Mutating a nanobody against a Halosimplex DUF7344 protein

The surface this nanobody covers is made of helices, short strands and a loop, where alanines and other nonpolar side chains lie among acidic ones. It belongs to a DUF7344 domain-containing protein from Halosimplex, and the sequence used may be just one domain of it. All structures and outcomes here are computed estimates of the interface and its quality, untested by experiment.

Target sequence: MTVDDEDELDTAFELLADRRRRAVVEFLRAAPRGALELPALVDAVATECEADPDALASSLHHRHLPKLDDAGVVEFDREEGVVSYDSHPLVERCLDVAQSYRSDQWMHRSSKSD

Starting nanobody: DVQLQESGGGLVQAGGSLRLSCAASGSTIDDGFWGWWRQAPGKEREFVARILGKDRIKLADSVKGRFTISIDSAENTLALQMNRLKPEDTAVYYCFAAVWSRYWGQGTQVTVSS

Folding the sequences together gives this model.
Amino acid sequence: MTVDDEDELDTAFELLADRRRRAVVEFLRAAPRGALELPALVDAVATECEADPDALASSLHHRHLPKLDDAGVVEFDREEGVVSYDSHPLVERCLDVAQSYRSDQWMHRSSKSD
Amino acid sequence: DVQLQESGGGLVQAGGSLRLSCAASGSTIDDGFWGWWRQAPGKEREFVARILGKDRIKLADSVKGRFTISIDSAENTLALQMNRLKPEDTAVYYCFAAVWSRYWGQGTQVTVSS
């Protein structure tokens, strides 16, 4: 493992330390064409994060999507209002771990609430 | 081009059950974000349940243990099984999809009498 590998890991974890950015990538990966129009993405992420859609739209447009775009994880086409997922193996592996953890938490909660 | 048609709403006594259905056309329900929202009179629309990529389920805390979301791939329908209904569950229930654009159904009324 090299210093460059550690820097890539640090960057990926920092990028995915926000639940809104994780949700963006997860929803785009699940979309049939790997892409969503911004309003569809906002509504889906707002549901996941229990956020006000108008405030979320502003933060996605001005902060989170540019950050994901700069990192090469998504392509944000401002003119067409479309966000596309670019395949990113390290980010995908990190998200798979995060989803596995949430699945375990969901299972435990469902068992207890019975 | 994606169309959503809800059915299964109605009047039911507290403690009873209802099953809502959402027939989808124009996209396969196996991909993307599919879910249920509800809106009671004078309140904001609120999240109920979603399924992502046909197998990743999230439920609102207020309905966990009582509601189940599922997909019938052969019929291309989304279902919401609602058990142990409470008057607080009274609302118009909407089917929602994010698969490129966002799509909303017309809504189906659920009324739970005490």

Numbering runs sequentially along each chain, not by an antibody scheme, and every mutation is in the binder. At the start, binder F33 in CDR1 and L52 in CDR2 rest against target F27. Also in CDR2, R50 forms a salt bridge with target E48, while CDR3 lies along target E37 and reaches the helix carrying D43. Each design is made from and compared with the working design, the best one so far.

Design 1 combines G to L at position 53, L to V at position 59 and R to D at position 102. Predicted affinity is much lower. Binder G53 only grazes target A30 and binder L59 has no lasting contact, whereas binder R102 lies against target P39 and A40 and pairs with D43. An aspartate there could repel D43, but the variant cannot be placed reliably, and the three effects cannot be separated.

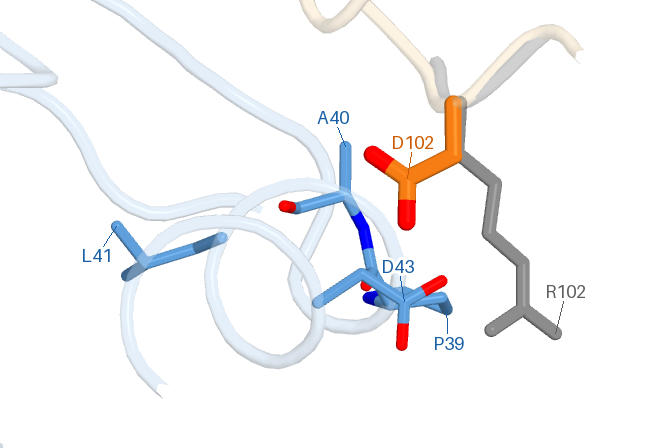
R to D at position 102, overlaid on the earlier pose, with the old side chain gray, the new one orange and target P39, A40, L41 and D43 blue. Here and below, any dashes link polar atoms that lie close in one sampled model; the text follows the consensus of the predictions, so the two can differ.

Design 2 changes K to N at position 58, in CDR2, and predicted affinity falls sharply. The lysine hydrogen-bonds to the backbone of target E48 but also sits near the like charge of target R19. Removing that repulsion might seem helpful, yet the asparagine variant has no dependable binding pose. The contacts do not explain so large a loss.

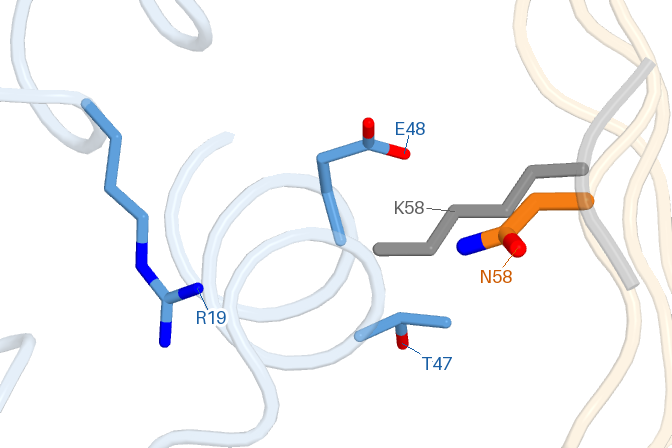
K to N at position 58, with target R19, T47 and E48.

Design 3 makes W to Y at position 100, in CDR3. Predicted affinity is higher, and this becomes the working design. Tyrosine keeps the packing against target A35, E37 and V82 and the backbone-to-backbone hydrogen bond with E37. It gives up tryptophan's contact with target R33 and its additional hydrogen bond to E37. The smaller ring may sit more comfortably on these strands, though no new contact accounts for the gain.

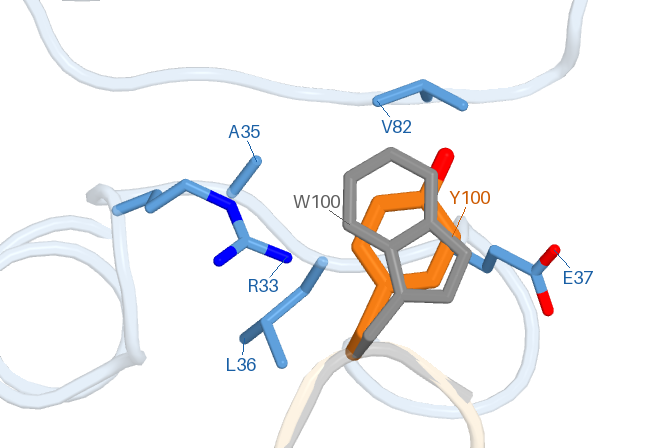
W to Y at position 100, among target R33, A35, L36, E37 and V82.

Design 4 carries F to Y at position 33, V to Q at position 99 and Y to L at position 100. The result is a much lower predicted affinity. Binder position 33 still meets target F27 and A44, and position 99 still meets target P32. Leucine keeps the backbone bond to target E37 but trades V82 for L36. Losing the ring may matter, as may adding polar groups to nonpolar contacts, but no mutation is isolated.

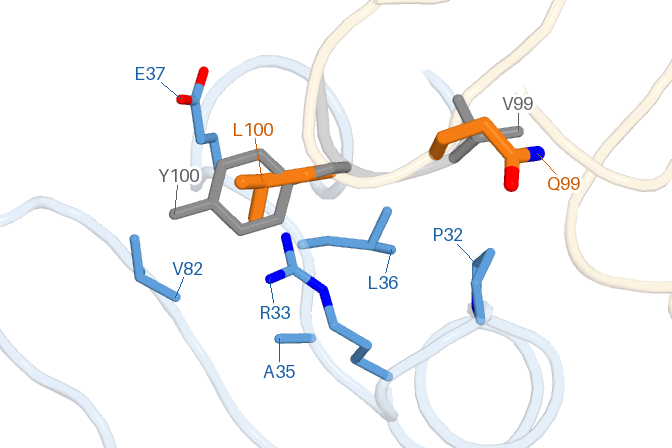
Y to L at position 100 and V to Q at position 99, near target P32, A35, L36, E37 and V82.

With R to L at position 50, design 5 has far lower predicted affinity. The salt bridge to target E48 disappears, and leucine instead leans on target T47 and W106. Nearby, binder L52 also reaches W106, and binder K54 and D55 form hydrogen bonds with target R109. These contacts near the target's C terminus apparently cannot replace what arginine provides at E48.

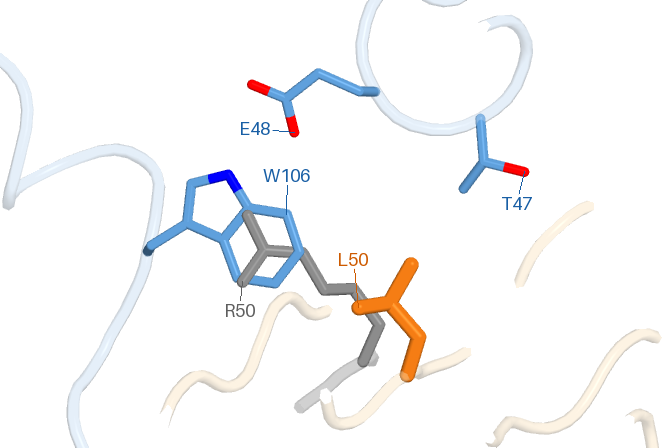
R to L at position 50, with target T47, E48 and W106.

Design 6 changes R to S at position 102. Predicted affinity rises, and the serine joins Y100 in the working design. A hydrogen bond to target D43 replaces the salt bridge, and contact with target A40 stays while that with P39 goes. Elsewhere, binder R56 loses a salt bridge to target E26, and binder K58 its bond to the target's E48 backbone. A small hydroxyl side chain may satisfy D43 without the cost of immobilizing a long, flexible arginine.

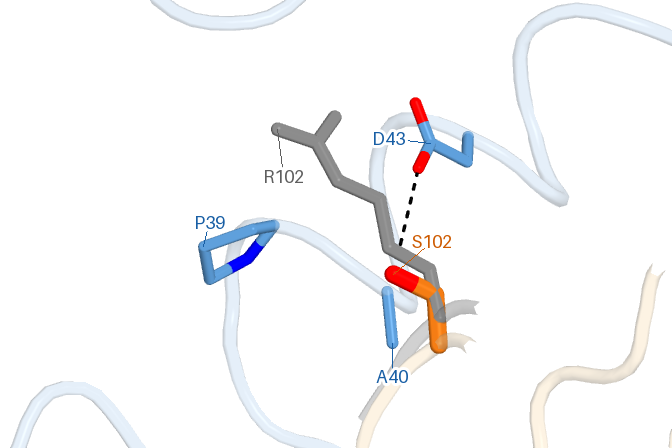
R to S at position 102, beside target P39, A40 and D43.

Design 7, D to E at position 31, leaves predicted affinity about the same. Either acid in this CDR1 position rests on target P32, so the extra methylene seems to add little. Binder R56 gains a salt bridge with target D96 but also approaches the like charge of target R29. The working design keeps D31.

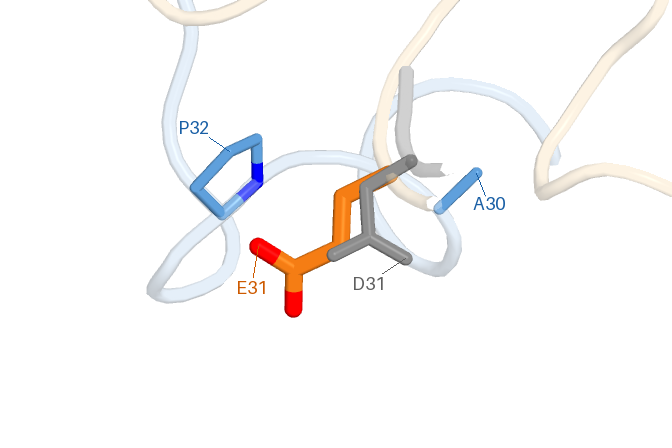
D to E at position 31, with target A30 and P32.

Design 8 makes S to L at position 101, in CDR3, and predicted affinity drops steeply. Serine hydrogen-bonds to target E37, whereas leucine can only press against it. Covering a carboxylate with hydrocarbon while removing its polar partner is a likely cause. A regained salt bridge between binder R56 and target E26 does not make up the difference.

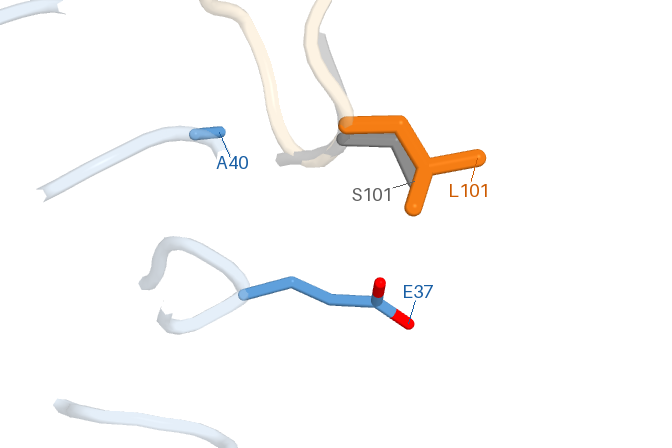
S to L at position 101, next to target E37 and A40.

In design 9 the mutation is V to K at position 99. Predicted affinity is much lower. Both side chains touch target P32, and binder K58 moves its hydrogen bond from the backbone of target T47 to that of E48. These small changes explain little. Plausibly a compact nonpolar side chain suits the proline ring better than a long one whose charge needs water.

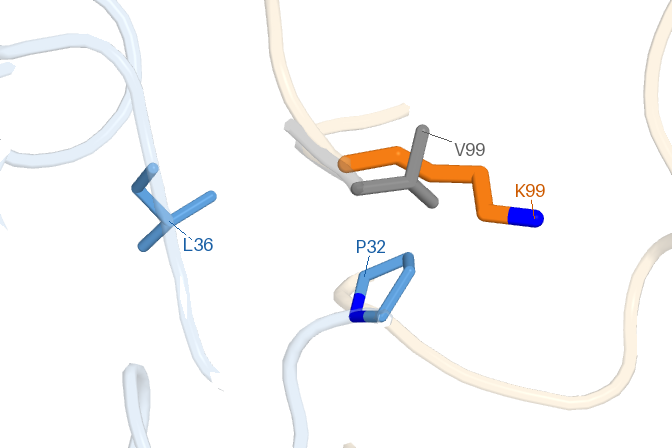
V to K at position 99, with target P32 and L36.

Design 10 brings together G to H at position 32, R to I at position 50 and F to Y at position 96. Predicted affinity falls a long way, and no trustworthy pose emerges. In the working design, binder G32 bonds backbone to backbone with target A30, binder R50 pairs with target E48, and binder F96 touches target D43. Losing the salt bridge echoes design 5, but the other mutations may contribute.

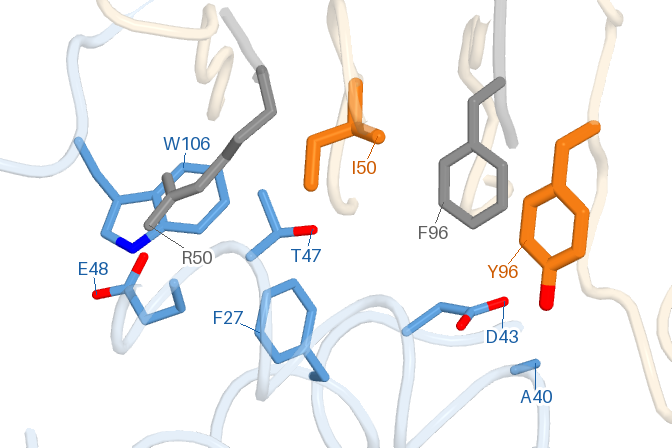
R to I at position 50 and F to Y at position 96, with target F27, A40, D43, T47, E48 and W106.

Design 11 changes L to K at position 52, giving far lower predicted affinity. Leucine lies against target E26, F27 and A30. Lysine might in principle pair with E26, but the variant has no reliable placement on the target. The likeliest reading is that the patch formed by F27 and A30 prefers a nonpolar partner to a charge.

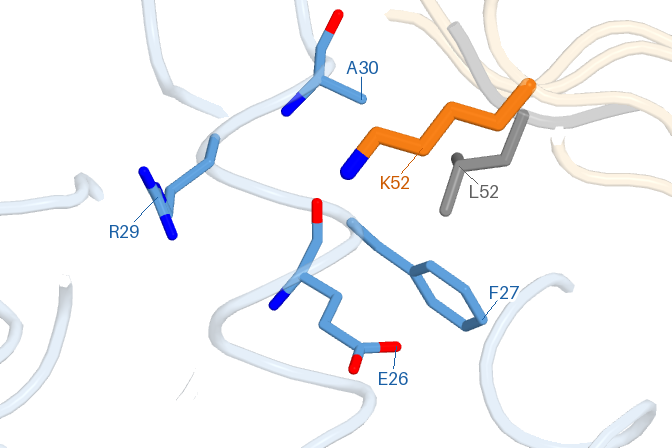
L to K at position 52, overlaid on the earlier pose, with target E26, F27, R29 and A30.

For design 12, G to A at position 53, predicted affinity is essentially unchanged. Alanine, like glycine, only brushes target A30, and binder R56 picks up the salt bridge to target E26. There appears to be room for a methyl group but no reward for it, and the glycine stays.

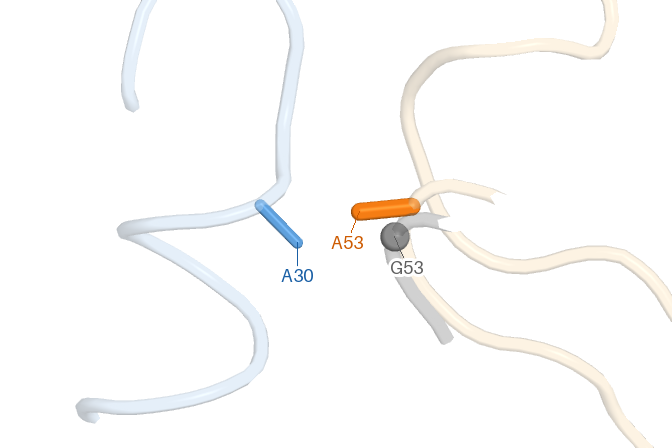
G to A at position 53, beside target A30.

Design 13 makes F to Q at position 33, and predicted affinity holds roughly level. Phenylalanine packs against target F27, A44 and T47. Glutamine loses F27, still touches A44, and hydrogen-bonds to the A44 backbone and to T47. The polar bonds seem to offset the lost packing, which suggests that an aromatic ring is optional here. The mutation is not carried forward.

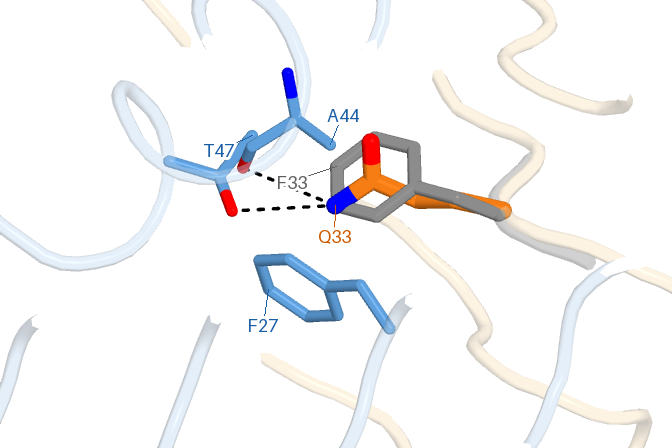
F to Q at position 33, with target F27, A44 and T47.

Design 14 combines F to S at position 33, L to R at position 52 and Y to A at position 100. Predicted affinity is far lower, and the binder's placement becomes uncertain. Serine and alanine remove most of the bulk that covers target F27 and A44 on one side and A35 and V82 on the other. Arginine brings a charge where lysine fares poorly in design 11. Any or all could be responsible.

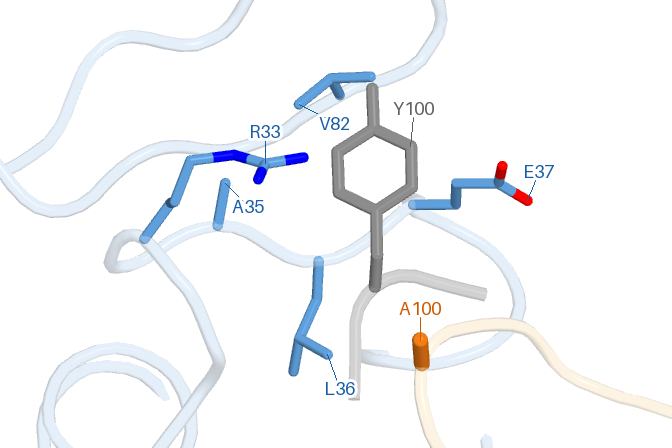
Y to A at position 100, among target R33, A35, L36, E37 and V82.

Design 15 changes R to K at position 50. Predicted affinity comes out much lower. Lysine keeps the salt bridge to target E48 and adds a hydrogen bond to target T47, while binder K58 loses its bond to the T47 backbone. Together with design 5, this suggests that positive charge is not enough, and that the reach or flat guanidinium group of arginine matters.

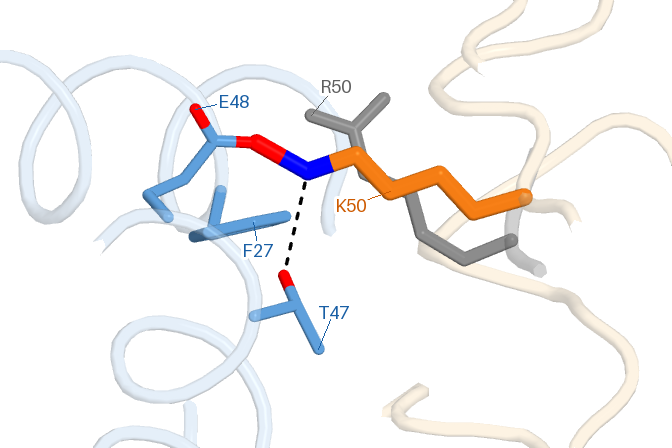
R to K at position 50, with target F27, T47 and E48.

Design 16, G to Y at position 53, lowers predicted affinity. Tyrosine makes real contact with target A30, which glycine hardly reaches, so added contact does not guarantee a gain. Since alanine is tolerated, the cost probably comes from fitting a bulky ring into this part of CDR2 rather than from a strict need for glycine.

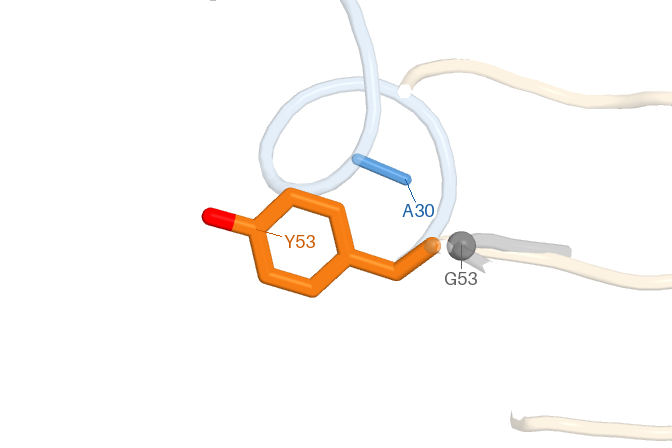
G to Y at position 53, beside target A30.

Design 17 carries G to R at position 32, L to M at position 52 and Y to H at position 100. There is a large fall in predicted affinity. The original residues supply, respectively, the backbone bond to target A30, packing around target F27, and the contacts along target E37. With all these sites altered and no credible pose to inspect, the loss cannot be assigned to one mutation.

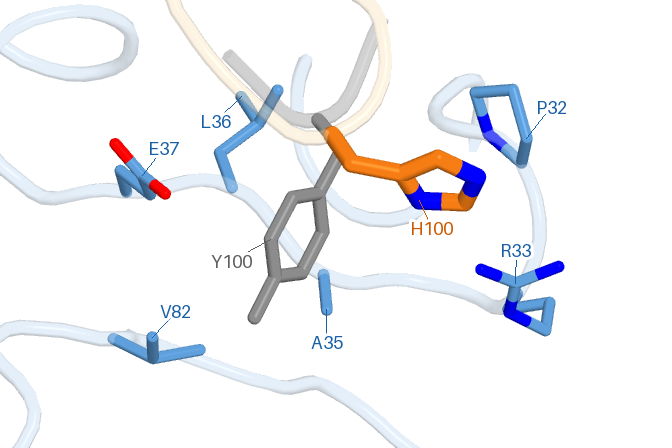
Y to H at position 100, near target P32, R33, A35, L36, E37 and V82.

Design 18 combines I to V at position 29, F to L at position 33 and A to V at position 98. Predicted affinity is higher, and all three enter the working design. Position 29 has no persistent target contact before or after. Binder L33 keeps target F27 and A44 but releases T47, while binder V98 extends alanine's contact with target A40 to L36 and A44. Shrinking one side chain and enlarging another may improve the fit around A44, though their separate contributions are unknown.

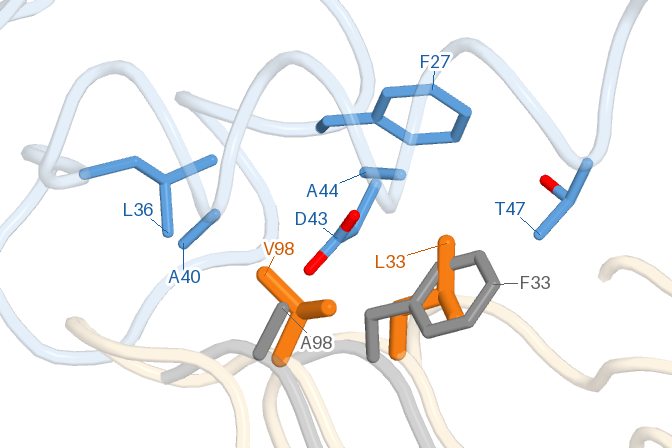
F to L at position 33 and A to V at position 98, with target F27, L36, A40, D43, A44 and T47.

Design 19 makes G to Y at position 32, R to L at position 56 and Y to W at position 100. Predicted affinity is lower, and the binder shifts on the target. Binder Y32 exchanges the backbone bond to target A30 for a bond to the F27 backbone and packing across F27, A30, A31, P32 and L36. Binder L56 leaves target E26 and Q99 for W106 and H108, and binder W100 adds target R33, L36 and a hydrogen bond to E37. Meanwhile binder D31, L52 and V98 lose target P32, A30 and A44, respectively. The new contacts may come at the expense of the established fit.

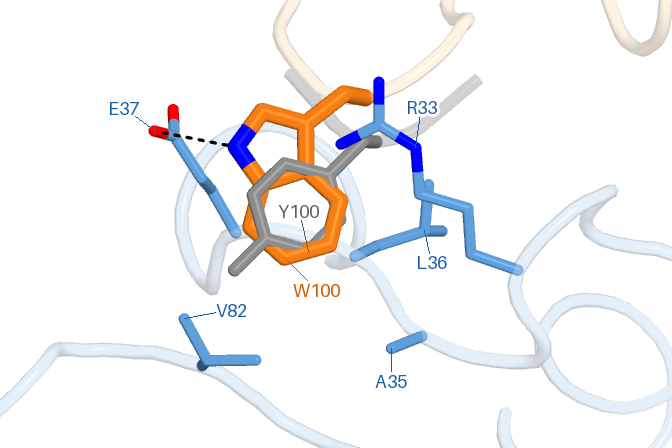
Y to W at position 100, among target R33, A35, L36, E37 and V82.

The best design overall is design 18, with a confidently modelled interface and much higher predicted affinity than the start. It carries I to V at position 29, F to L at position 33, A to V at position 98, W to Y at position 100 and R to S at position 102.

Final nanobody: DVQLQESGGGLVQAGGSLRLSCAASGSTVDDGLWGWWRQAPGKEREFVARILGKDRIKLADSVKGRFTISIDSAENTLALQMNRLKPEDTAVYYCFAVVYSSYWGQGTQVTVSS

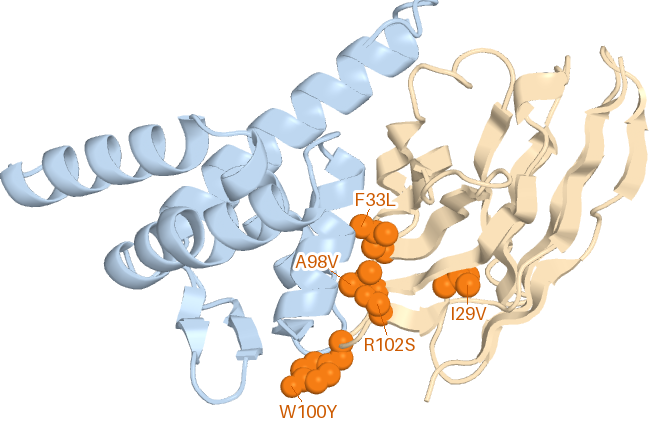
The whole final complex, with the target pale blue, the binder pale orange and the side chains that differ from the start as orange spheres.

Against this target, the predictions favor moderately sized nonpolar side chains over the patch formed by target F27, A30, P32, L36, A40 and A44. Binder L33, L52, V98 and V99 provide them, with framework W37 and F47 resting on target A46 and T47 alongside. Position 33 has some latitude, since glutamine does about as well as phenylalanine, and the support for L33 and V98 comes only as a set with V29. Along the target's strands, tyrosine at binder position 100 is preferred to tryptophan.

For the target's acids, the predictions favor particular partners: arginine at binder position 50 for E48, serine at 101 for E37 and serine at 102 for D43. Binder R56 also reaches target E26 and Q99, though it is never mutated alone. Lysine is preferred to asparagine at position 58, for reasons that remain unclear.

The predictions argue against lysine at binder positions 50, 52 and 99, leucine at 50 and 101, and a bulky ring at 53. Glycine remains the safest choice at position 32, where the backbone bonds to target A30, although every replacement there comes with other mutations.